Engineer: The target is a carboxymuconolactone decarboxylase family protein from Euryarchaeota.

Target sequence: MAAGKKTVAKKPAAKKASGRGLGKLEKQIGHVPKFFRELTTKEPEMFNLVMRFEKHIWDDGKLSKKTKKLIAIAIAAALRDQHAVRAQLMGAKNVGCTKAEIEEALRVTFLLSGMPAYVYGKAQLDDVMK

Starting minibinder: GYILLGANFVALSIEYEGKTVNIFIDQEGVYVQEKAEEVIEYLIEIFEEALESGDLDEPEDLMSMFLEKNEEVIKNVLEVFKEALDDLQ

Predicted complex (target, then binder):
Amino acid sequence: MAAGKKTVAKKPAAKKASGRGLGKLEKQIGHVPKFFRELTTKEPEMFNLVMRFEKHIWDDGKLSKKTKKLIAIAIAAALRDQHAVRAQLMGAKNVGCTKAEIEEALRVTFLLSGMPAYVYGKAQLDDVMK
Amino acid sequence: GYILLGANFVALSIEYEGKTVNIFIDQEGVYVQEKAEEVIEYLIEIFEEALESGDLDEPEDLMSMFLEKNEEVIKNVLEVFKEALDDLQ
């Protein structure tokens, strides 16, 4: 009979810090991603609830995931939050939104929130959508 | 389960062996409550199988966990997973 091995009980701990950067990930520069990162180890139930909420919102429904990302870009631009704009532009690219579709969504932002908000949306578009 | 892609991170909430395993990956490292190596190995295997099949007609679990079903995104995320696994070992 093979001898059993007792597994040491695991403790919550964020121990790994890499100074190398991971592949194609950009450097963290916003409050929201850092807060969310801390939830992973410090408040796992809250992390799980946020993840379920995110999935529920972004899934195709009455509106496609593409349409939802265009709405998100327009909102982030209206709020003039350059980090949110970049995150939503990358999300839109990842679900197949085109530069033309994004431009059209931002024209709604221009009409309702003015040229400065529109420029916040456009400033990173060419870089994200190369 | 769900895989959330951000500009700077990949966040994971994966049902594995009857438990929810939470993983956060960014440029600074891999953040977990417990060792996540088995979950990341599992995801690598699934993503590689999806790329090899070529048509991305994925298992129901992958379809429900990952919304960005195109080869470029899958390859980029796979690279992130492989680097994260290397960092954990």
């Amino acid at each position: 009979m093979a001898a059993g091995k007792k597994t040491v009980a695991k403790k919550p701990a964020a121990k790994k810090a890499s100074g190398r950067g991971l592949g194609k990930l950009e450097k963290q520069i916003g409050h929201v991603p850092k807060f969310f990162r801390e939830l992973t180890t410090k408040e796992p139930e809250m992390f799980n609830l946020v993840m379920r909420f995110e999935k529920h919102i972004w899934d195709d429904g009455k509106l496609s995931k593409k349409t939802k990302k265009l709405i998100a870009i327009a909102i982030a631009a209206a709020l003039r939050d350059q980090h949110a704009v970049r995150a939503q532009l990358m999300g839109a690219k990842n679900v197949g939104c085109t530069k033309a579709e994004i431009e059209e969504a931002l024209r709604v932002t221009f009409l309702l929130s003015g040229m400065p908000a529109y420029v916040y949306g456009k400033a990173q578009l060419d870089d994200v959508m190369k | 389960g769900y895989i959330l892609l951000g500009a700077n991170f990949v966040a994971l909430s994966i049902e594995y062996e009857g438990k929810t395993v939470n993983i956060f990956i960014d440029q600074e490292g891999v953040y977990v409550q417990e060792k996540a190596e088995e979950v990341i190995e599992y995801l690598i295997e699934i993503f590689e199988e999806a790329l090899e099949s070529g048509d991305l007609d994925e298992p129901e679990d992958l379809m429900s966990m990952f919304l960005e079903k195109n080869e470029e995104v899958i390859k980029n995320v796979l690279e992130v997973f492989k680097e994260a696994l290397d960092d954990l070992q």

All structures and outcomes here are computed predictions, and none has been measured.

The first trial is L4I+F24Y. Binder strand residue L4 rests on target F36, M51 and E54, and F24 on target F36, R37 and T40. What outcome would you anticipate?

Analyst: A large decline in predicted binding. Y24 adds a hydrogen bond to target Q28, but I4 loses F36. Isoleucine's branching or the new hydroxyl may suit this largely nonpolar patch poorly.

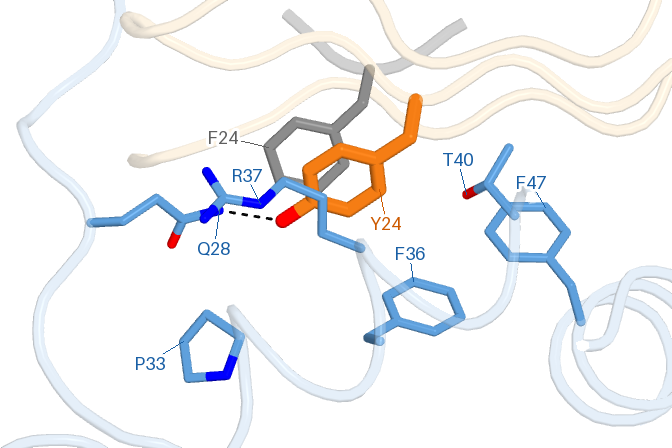
F24Y near target Q28, F36, R37 and T40, with the old side chain gray, the new one orange and target residues blue. Only one of the repeated predictions is pictured each time, with dashes for its possible hydrogen bonds; a bond that most other predictions lack is treated as absent in the text.

Engineer: Any benefit from L4K+Q33N+E68Y? Besides L4, this changes loop residues Q33, against target P44, and E68, against target N94.

Analyst: Yes, a predicted benefit, and this becomes the parent sequence. K4 keeps leucine's contacts and adds a salt bridge to target E54. N33 stays on P44, while Y68 spreads across target G91, N94 and V95. Both the charge pair and the broader packing could contribute.

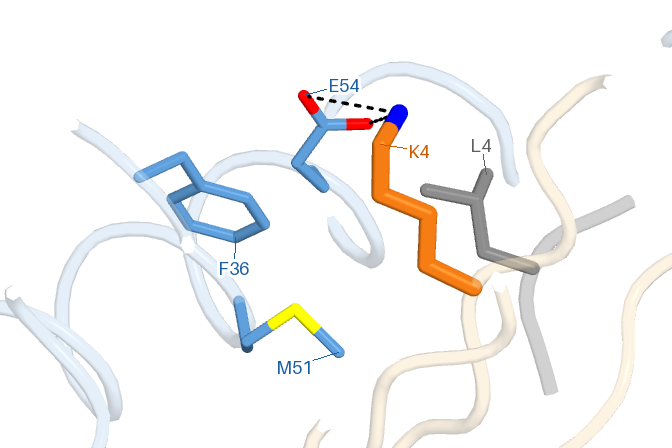
L4K beside target F36, M51 and E54.

Engineer: Say what A7L+L12I does to the interaction. Loop residue A7 touches target M90 and shares a backbone hydrogen bond with target E26. Strand residue L12 grazes target F47 and M51.

Analyst: It tightens the modelled interaction, and both edits join the parent sequence. L7 keeps the hydrogen bond and covers target R86, A87 and M90, while I12 remains peripheral. Leucine probably fills space that alanine leaves empty, though it isn't tested alone.

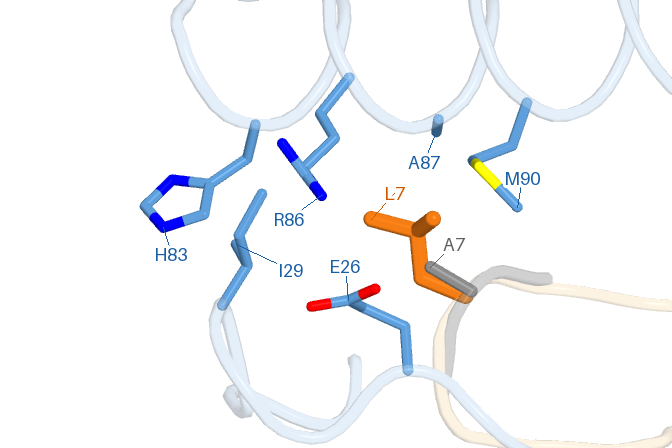
A7L near target E26, R86, A87 and M90.

Engineer: Is Y31R+E34Q predicted to bind better or worse than the parent sequence? Strand residue Y31 touches target P12 and hydrogen-bonds to target R37. Loop residue E34 pairs with target K6.

Analyst: Much worse, by prediction. R31 finds a salt bridge with target E38 but brings positive charge close to R37, and Q34 has no lasting contact. Repulsion and the lost K6 pairing plausibly outweigh the gain.

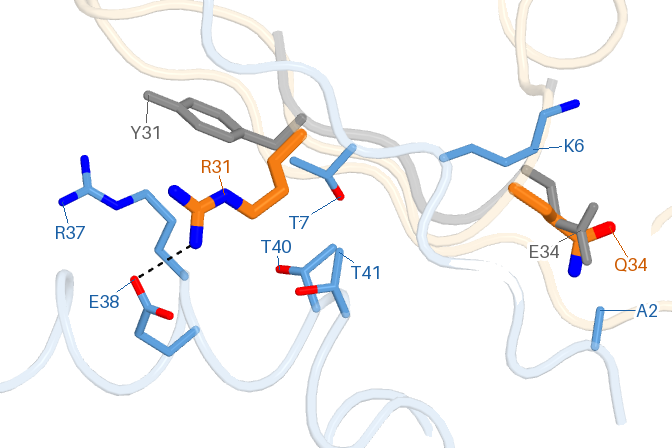
Y31R+E34Q near target K6, R37, E38 and T41.

Engineer: Y2W+E34Y changes that glutamate along with Y2, which lies on target M51, E54 and K55 from the first strand. Is the binder expected to attach better?

Analyst: No, it is predicted to attach far less well, with no reliable placement on the target. Tryptophan may be too bulky, and tyrosine cannot form a salt bridge, but there are no contacts to confirm either explanation.

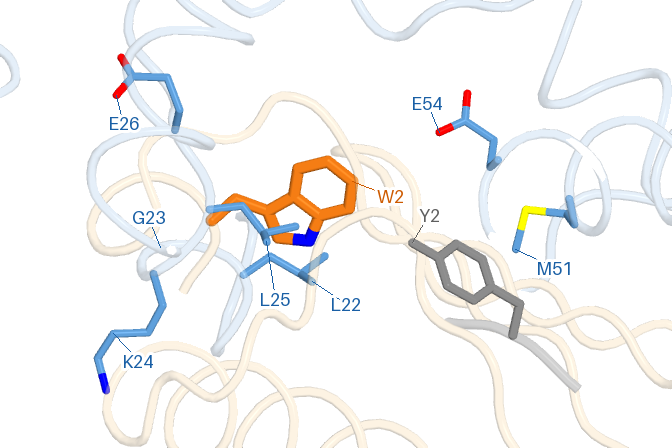
Y2W overlaid on the parent pose, near target L25, E26, M51 and E54.

Engineer: What would you anticipate from L7D+L67K+E83K? L7 covers target R86, A87 and M90. Loop residue L67 sits on target W58, K65 and V95. Helix residue E83 touches target R20 and hydrogen-bonds to the backbone of target G21.

Analyst: A steep predicted decline. D7 pairs with R86 but gives up A87, M90 and the E26 backbone bond. K67 loses steady contact, and K83 shifts to target L22. Losing nonpolar packing while adding lysines near basic target residues is a likely cause.

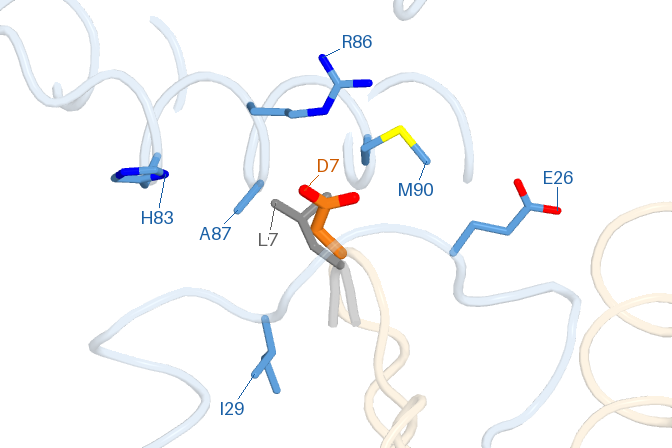
L7D near target E26, R86, A87 and M90.

Engineer: Any benefit from F24I+E83M? F24 now touches target V32, F36, R37 and T40, and E83 has its bond to target G21.

Analyst: None; it is a major predicted liability. I24 trades V32 for target F47, and M83 stays in place without the hydrogen bond. The flat ring, the hydrogen-bond acceptor or both may matter.

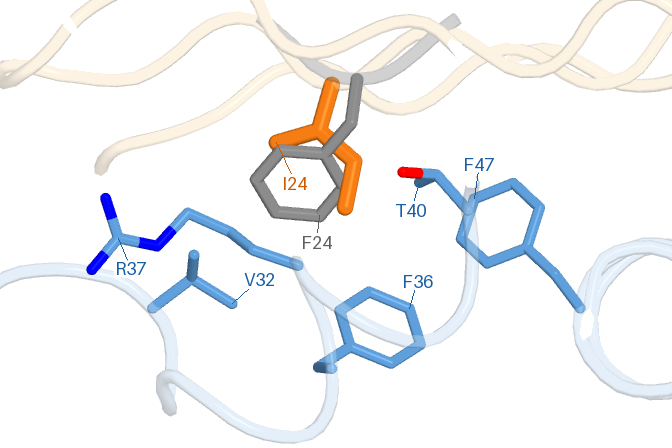
F24I among target V32, F36, R37, T40 and F47.

Engineer: What does I12V+V30K+Y31P do? All are strand positions. I12 skims target F47 and M51, V30 skims target P12 and A13, and Y31 holds target P12 and R37.

Analyst: It greatly loosens the predicted interaction, leaving no trustworthy pose. Proline lacks a backbone NH and could disrupt the strand, besides removing the tyrosine ring, though the other edits may share the blame.

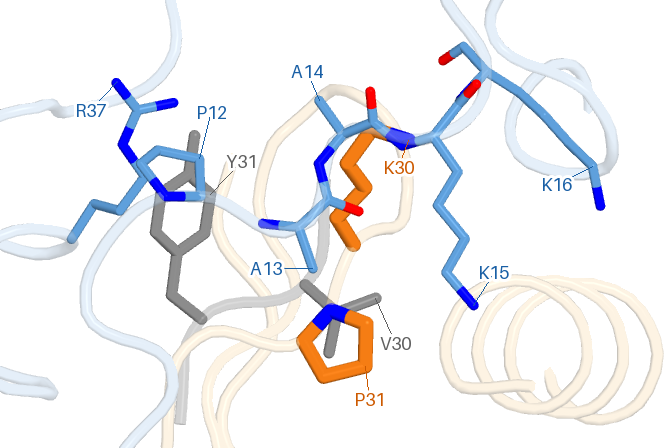
Y31P+V30K overlaid on the parent pose, near target P12, A13, K16 and R37.

Engineer: Is K4I+L7E+V80I predicted to be better or worse? K4 pairs with target E54, L7 covers target R86, A87 and M90, and helix residue V80 touches target L25.

Analyst: Worse than the parent sequence in the prediction. I4 still packs but cannot pair with E54. E7 gains a salt bridge to R86 while losing A87 and the E26 bond, and I80 adds target K24. As with aspartate, charge at position 7 seems a poor exchange for leucine's fit.

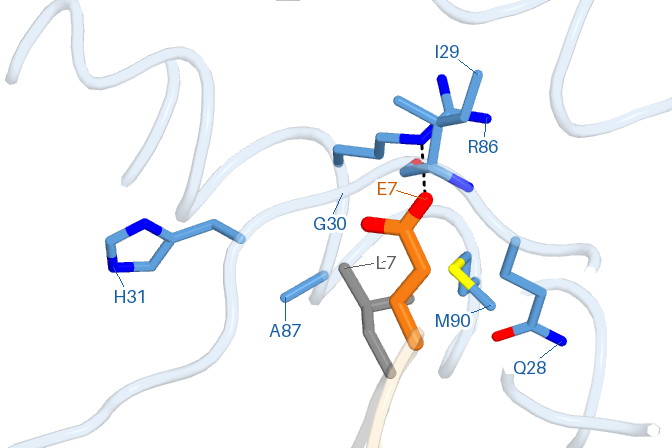
L7E near target R86, A87 and M90.

Engineer: Is the binder expected to attach better after I3M+Q27T+N70L? Strand residue I3 brushes target M51. In the loops, Q27 brushes target G19, L22, E26 and K27, and N70 brushes target N94.

Analyst: No, predicted attachment is far poorer, and the pose is uncertain. Such light contacts don't explain the loss.

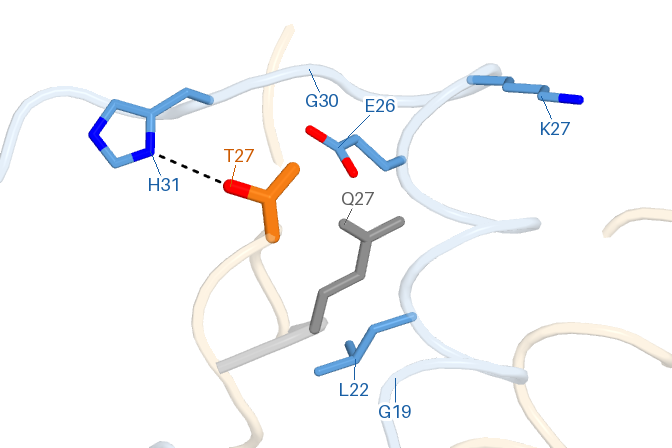
Q27T near target G19, L22, E26 and K27.

Engineer: What do you expect from I25L+V80A? Strand residue I25 lightly touches target L22 and L25, and V80 rests on that same target L25.

Analyst: A large predicted decline, with a shifted pose. The new leucine settles on target L22, while A80 has no stable partner. Alanine may be too short to hold this nonpolar contact.

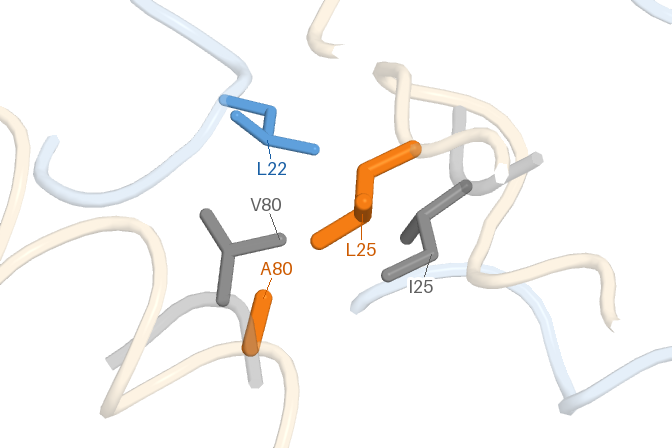
V80A+I25L near target L22, with the old binder overlaid on the new pose.

Engineer: Any benefit from Y2M+I12T+K69L? Y2 lies on target M51, E54 and K55, I12 is at the edge of target F47 and M51, and loop residue K69 sits near the like charge of target K65.

Analyst: None. Predicted binding falls sharply, and no dependable pose emerges. Any relief of repulsion is insufficient. Losing Y2 is again a suspect, as is making position 12 polar.

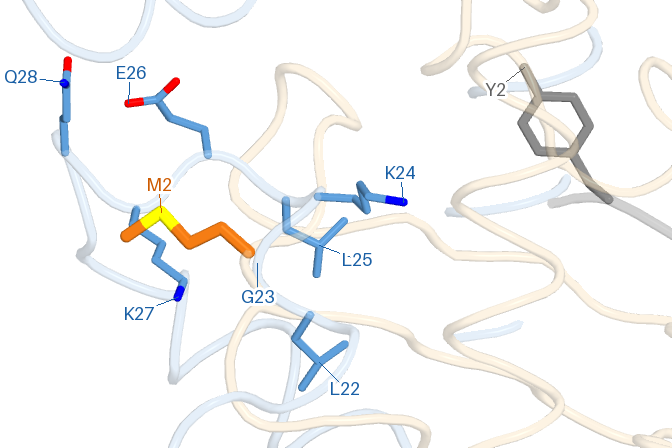
Y2M overlaid on the parent pose, near target L22, K24, L25 and E26.

Engineer: Say what K19L+E79V does. Strand residue K19 is near the like-charged target K6, and helix residue E79 pairs with target K24.

Analyst: Nothing notable; the predicted interaction holds, and the parent sequence stays. L19 makes no steady contact, and V79 touches target G21. Removing a repulsion and an attraction may cancel out, or both may matter little.

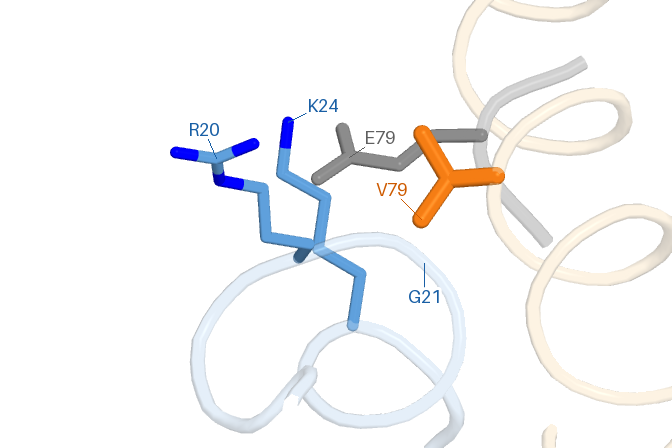
E79V near target R20, G21 and K24.

Engineer: Is L5I+A11Q+E83Y predicted to bind better or worse? On the strands, L5 grazes target L25 and N94, and A11 sits on target F47 and M51. E83 bonds to target G21.

Analyst: Far worse, as modelled, and the binder shifts. I5 grazes only N94, Q11 adds target F36, and Y83 lies on target R20 and L22 without the G21 bond. Glutamine may crowd a nonpolar spot that suits alanine.

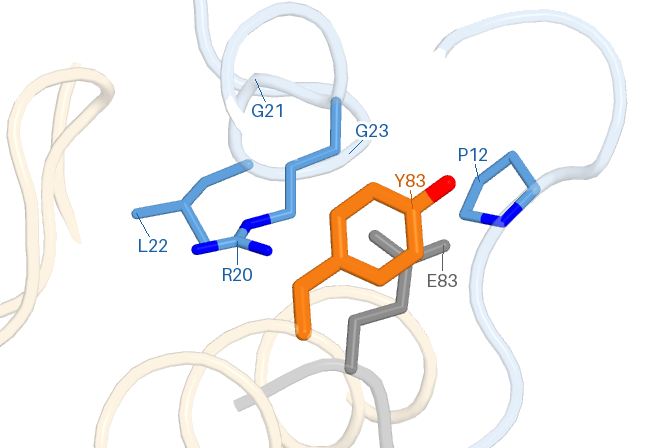
E83Y near target R20, G21 and L22.

Engineer: Does V32A+Y68T improve predicted attachment? Binder strand residue V32 lightly meets target V8 and T41, while Y68 covers target G91, N94 and V95.

Analyst: No, it is expected to attach less well. A32 stays marginal. T68 hydrogen-bonds to the N94 backbone but loses the ring's packing, and binder L67 slips off V95. That suggests broad coverage helps here.

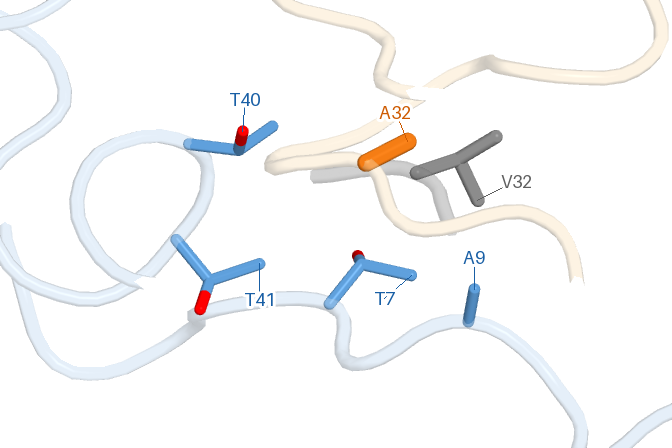
V32A near target T7, T40 and T41.

Engineer: What would you anticipate from I25S+Y31D+L67Y? I25 skims target L22 and L25, Y31 holds target P12 and R37, and L67 rests on target W58, K65 and V95.

Analyst: A severe predicted decline, without a credible pose. Aspartate might seem to complement R37, but it cannot supply the ring's packing. Serine could also destabilize the binder's sheet, so the cause stays open.

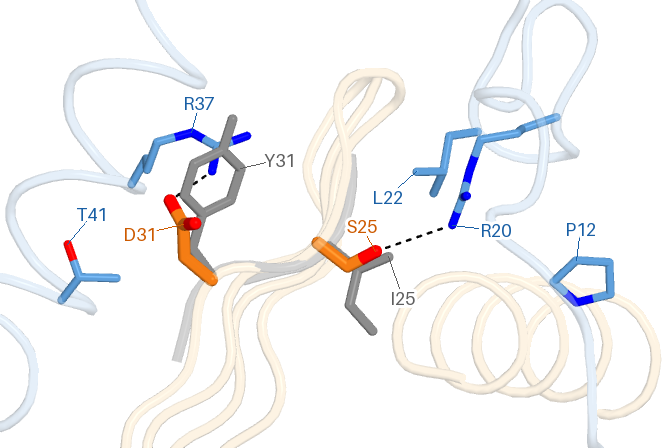
Y31D+I25S near target P12, L22 and R37.

Engineer: Any benefit from L7E+S64Y? L7 sits on target R86, A87 and M90, and the backbone of helix residue S64 bonds to target K55.

Analyst: None; the predicted cost is large and the pose moves. E7 again pairs with R86 and loses the E26 bond. Y64 touches target E54, K55 and W58, but binder Y2 loses E54 and binder L67 loses W58. The added ring may displace its neighbors.

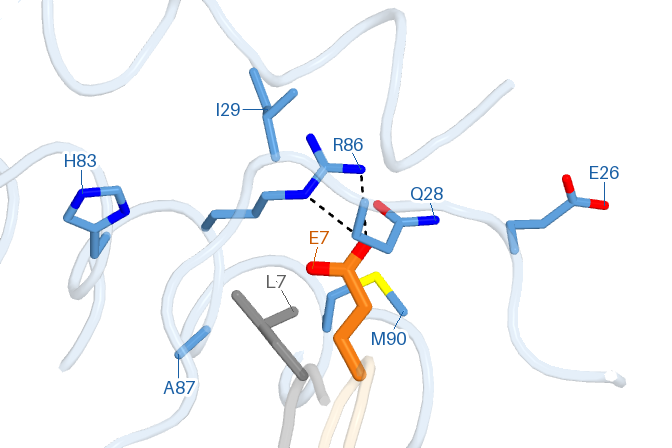
L7E near target Q28, R86 and M90.

Engineer: What does F9A+I23F+D26E do? Loop residue F9 lies on target P33 and F36. Strand residue I23 brushes target T40 and F47, and D26 touches target V32 and pairs with target R37.

Analyst: It greatly weakens the predicted interaction, and the binder has no convincing placement. Removing the F9 ring is a plausible cause, as is crowding from the larger replacements.

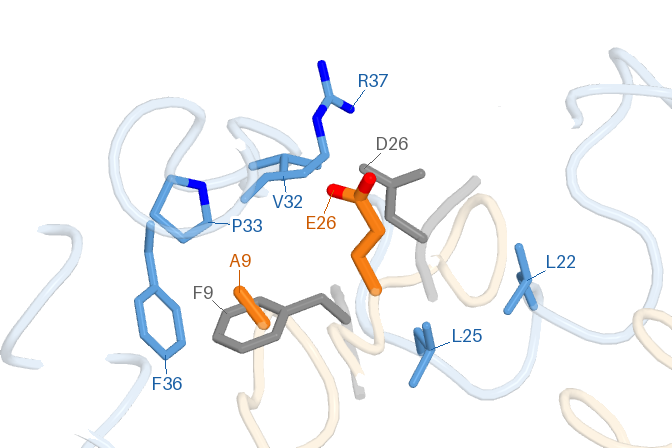
D26E+F9A overlaid on the parent pose, near target V32, P33, F36 and R37.

Engineer: Which design comes out best?

Analyst: The one carrying L4K+A7L+L12I+Q33N+E68Y. It is predicted to bind far better than the start, with a confidently modelled interface.

Final sequence: GYIKLGLNFVAISIEYEGKTVNIFIDQEGVYVNEKAEEVIEYLIEIFEEALESGDLDEPEDLMSMFLYKNEEVIKNVLEVFKEALDDLQ

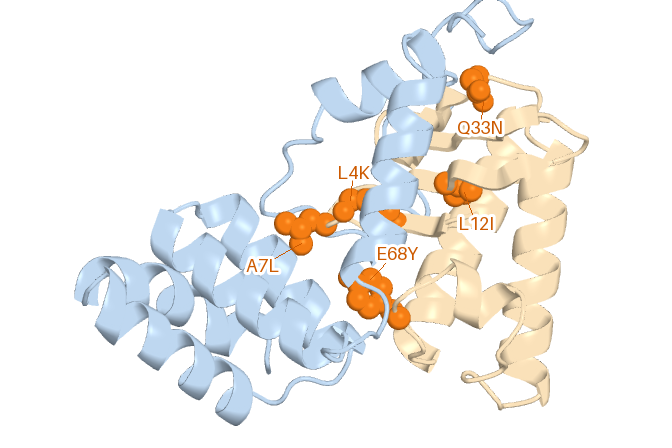
The final complex, with the target pale blue, the binder pale orange and side chains that differ from the start as orange spheres.

Engineer: What does this target want from a binder?

Analyst: The predictions favor a mostly nonpolar face against target F36, F47 and M51, with binder Y2, F9 and F24 supplying rings and A11 staying small. Lysine at binder position 4 both packs and pairs with target E54. Leucine at 7 suits target A87 and M90, while binder L67 and Y68 cover target W58 and V95, and binder V80 meets target L25.

Around these, the favored design sets binder D26, E28 and Y31 against target R37, binder E34 against target K6, and binder E83 against the target G21 backbone.

The predictions argue against acids at binder position 7, positive charge beside target R37, extra bulk at 64, and replacing the interface rings or E83. New salt bridges repeatedly fail to make up for lost packing. Since every trial combines edits, these preferences for individual positions remain inferences.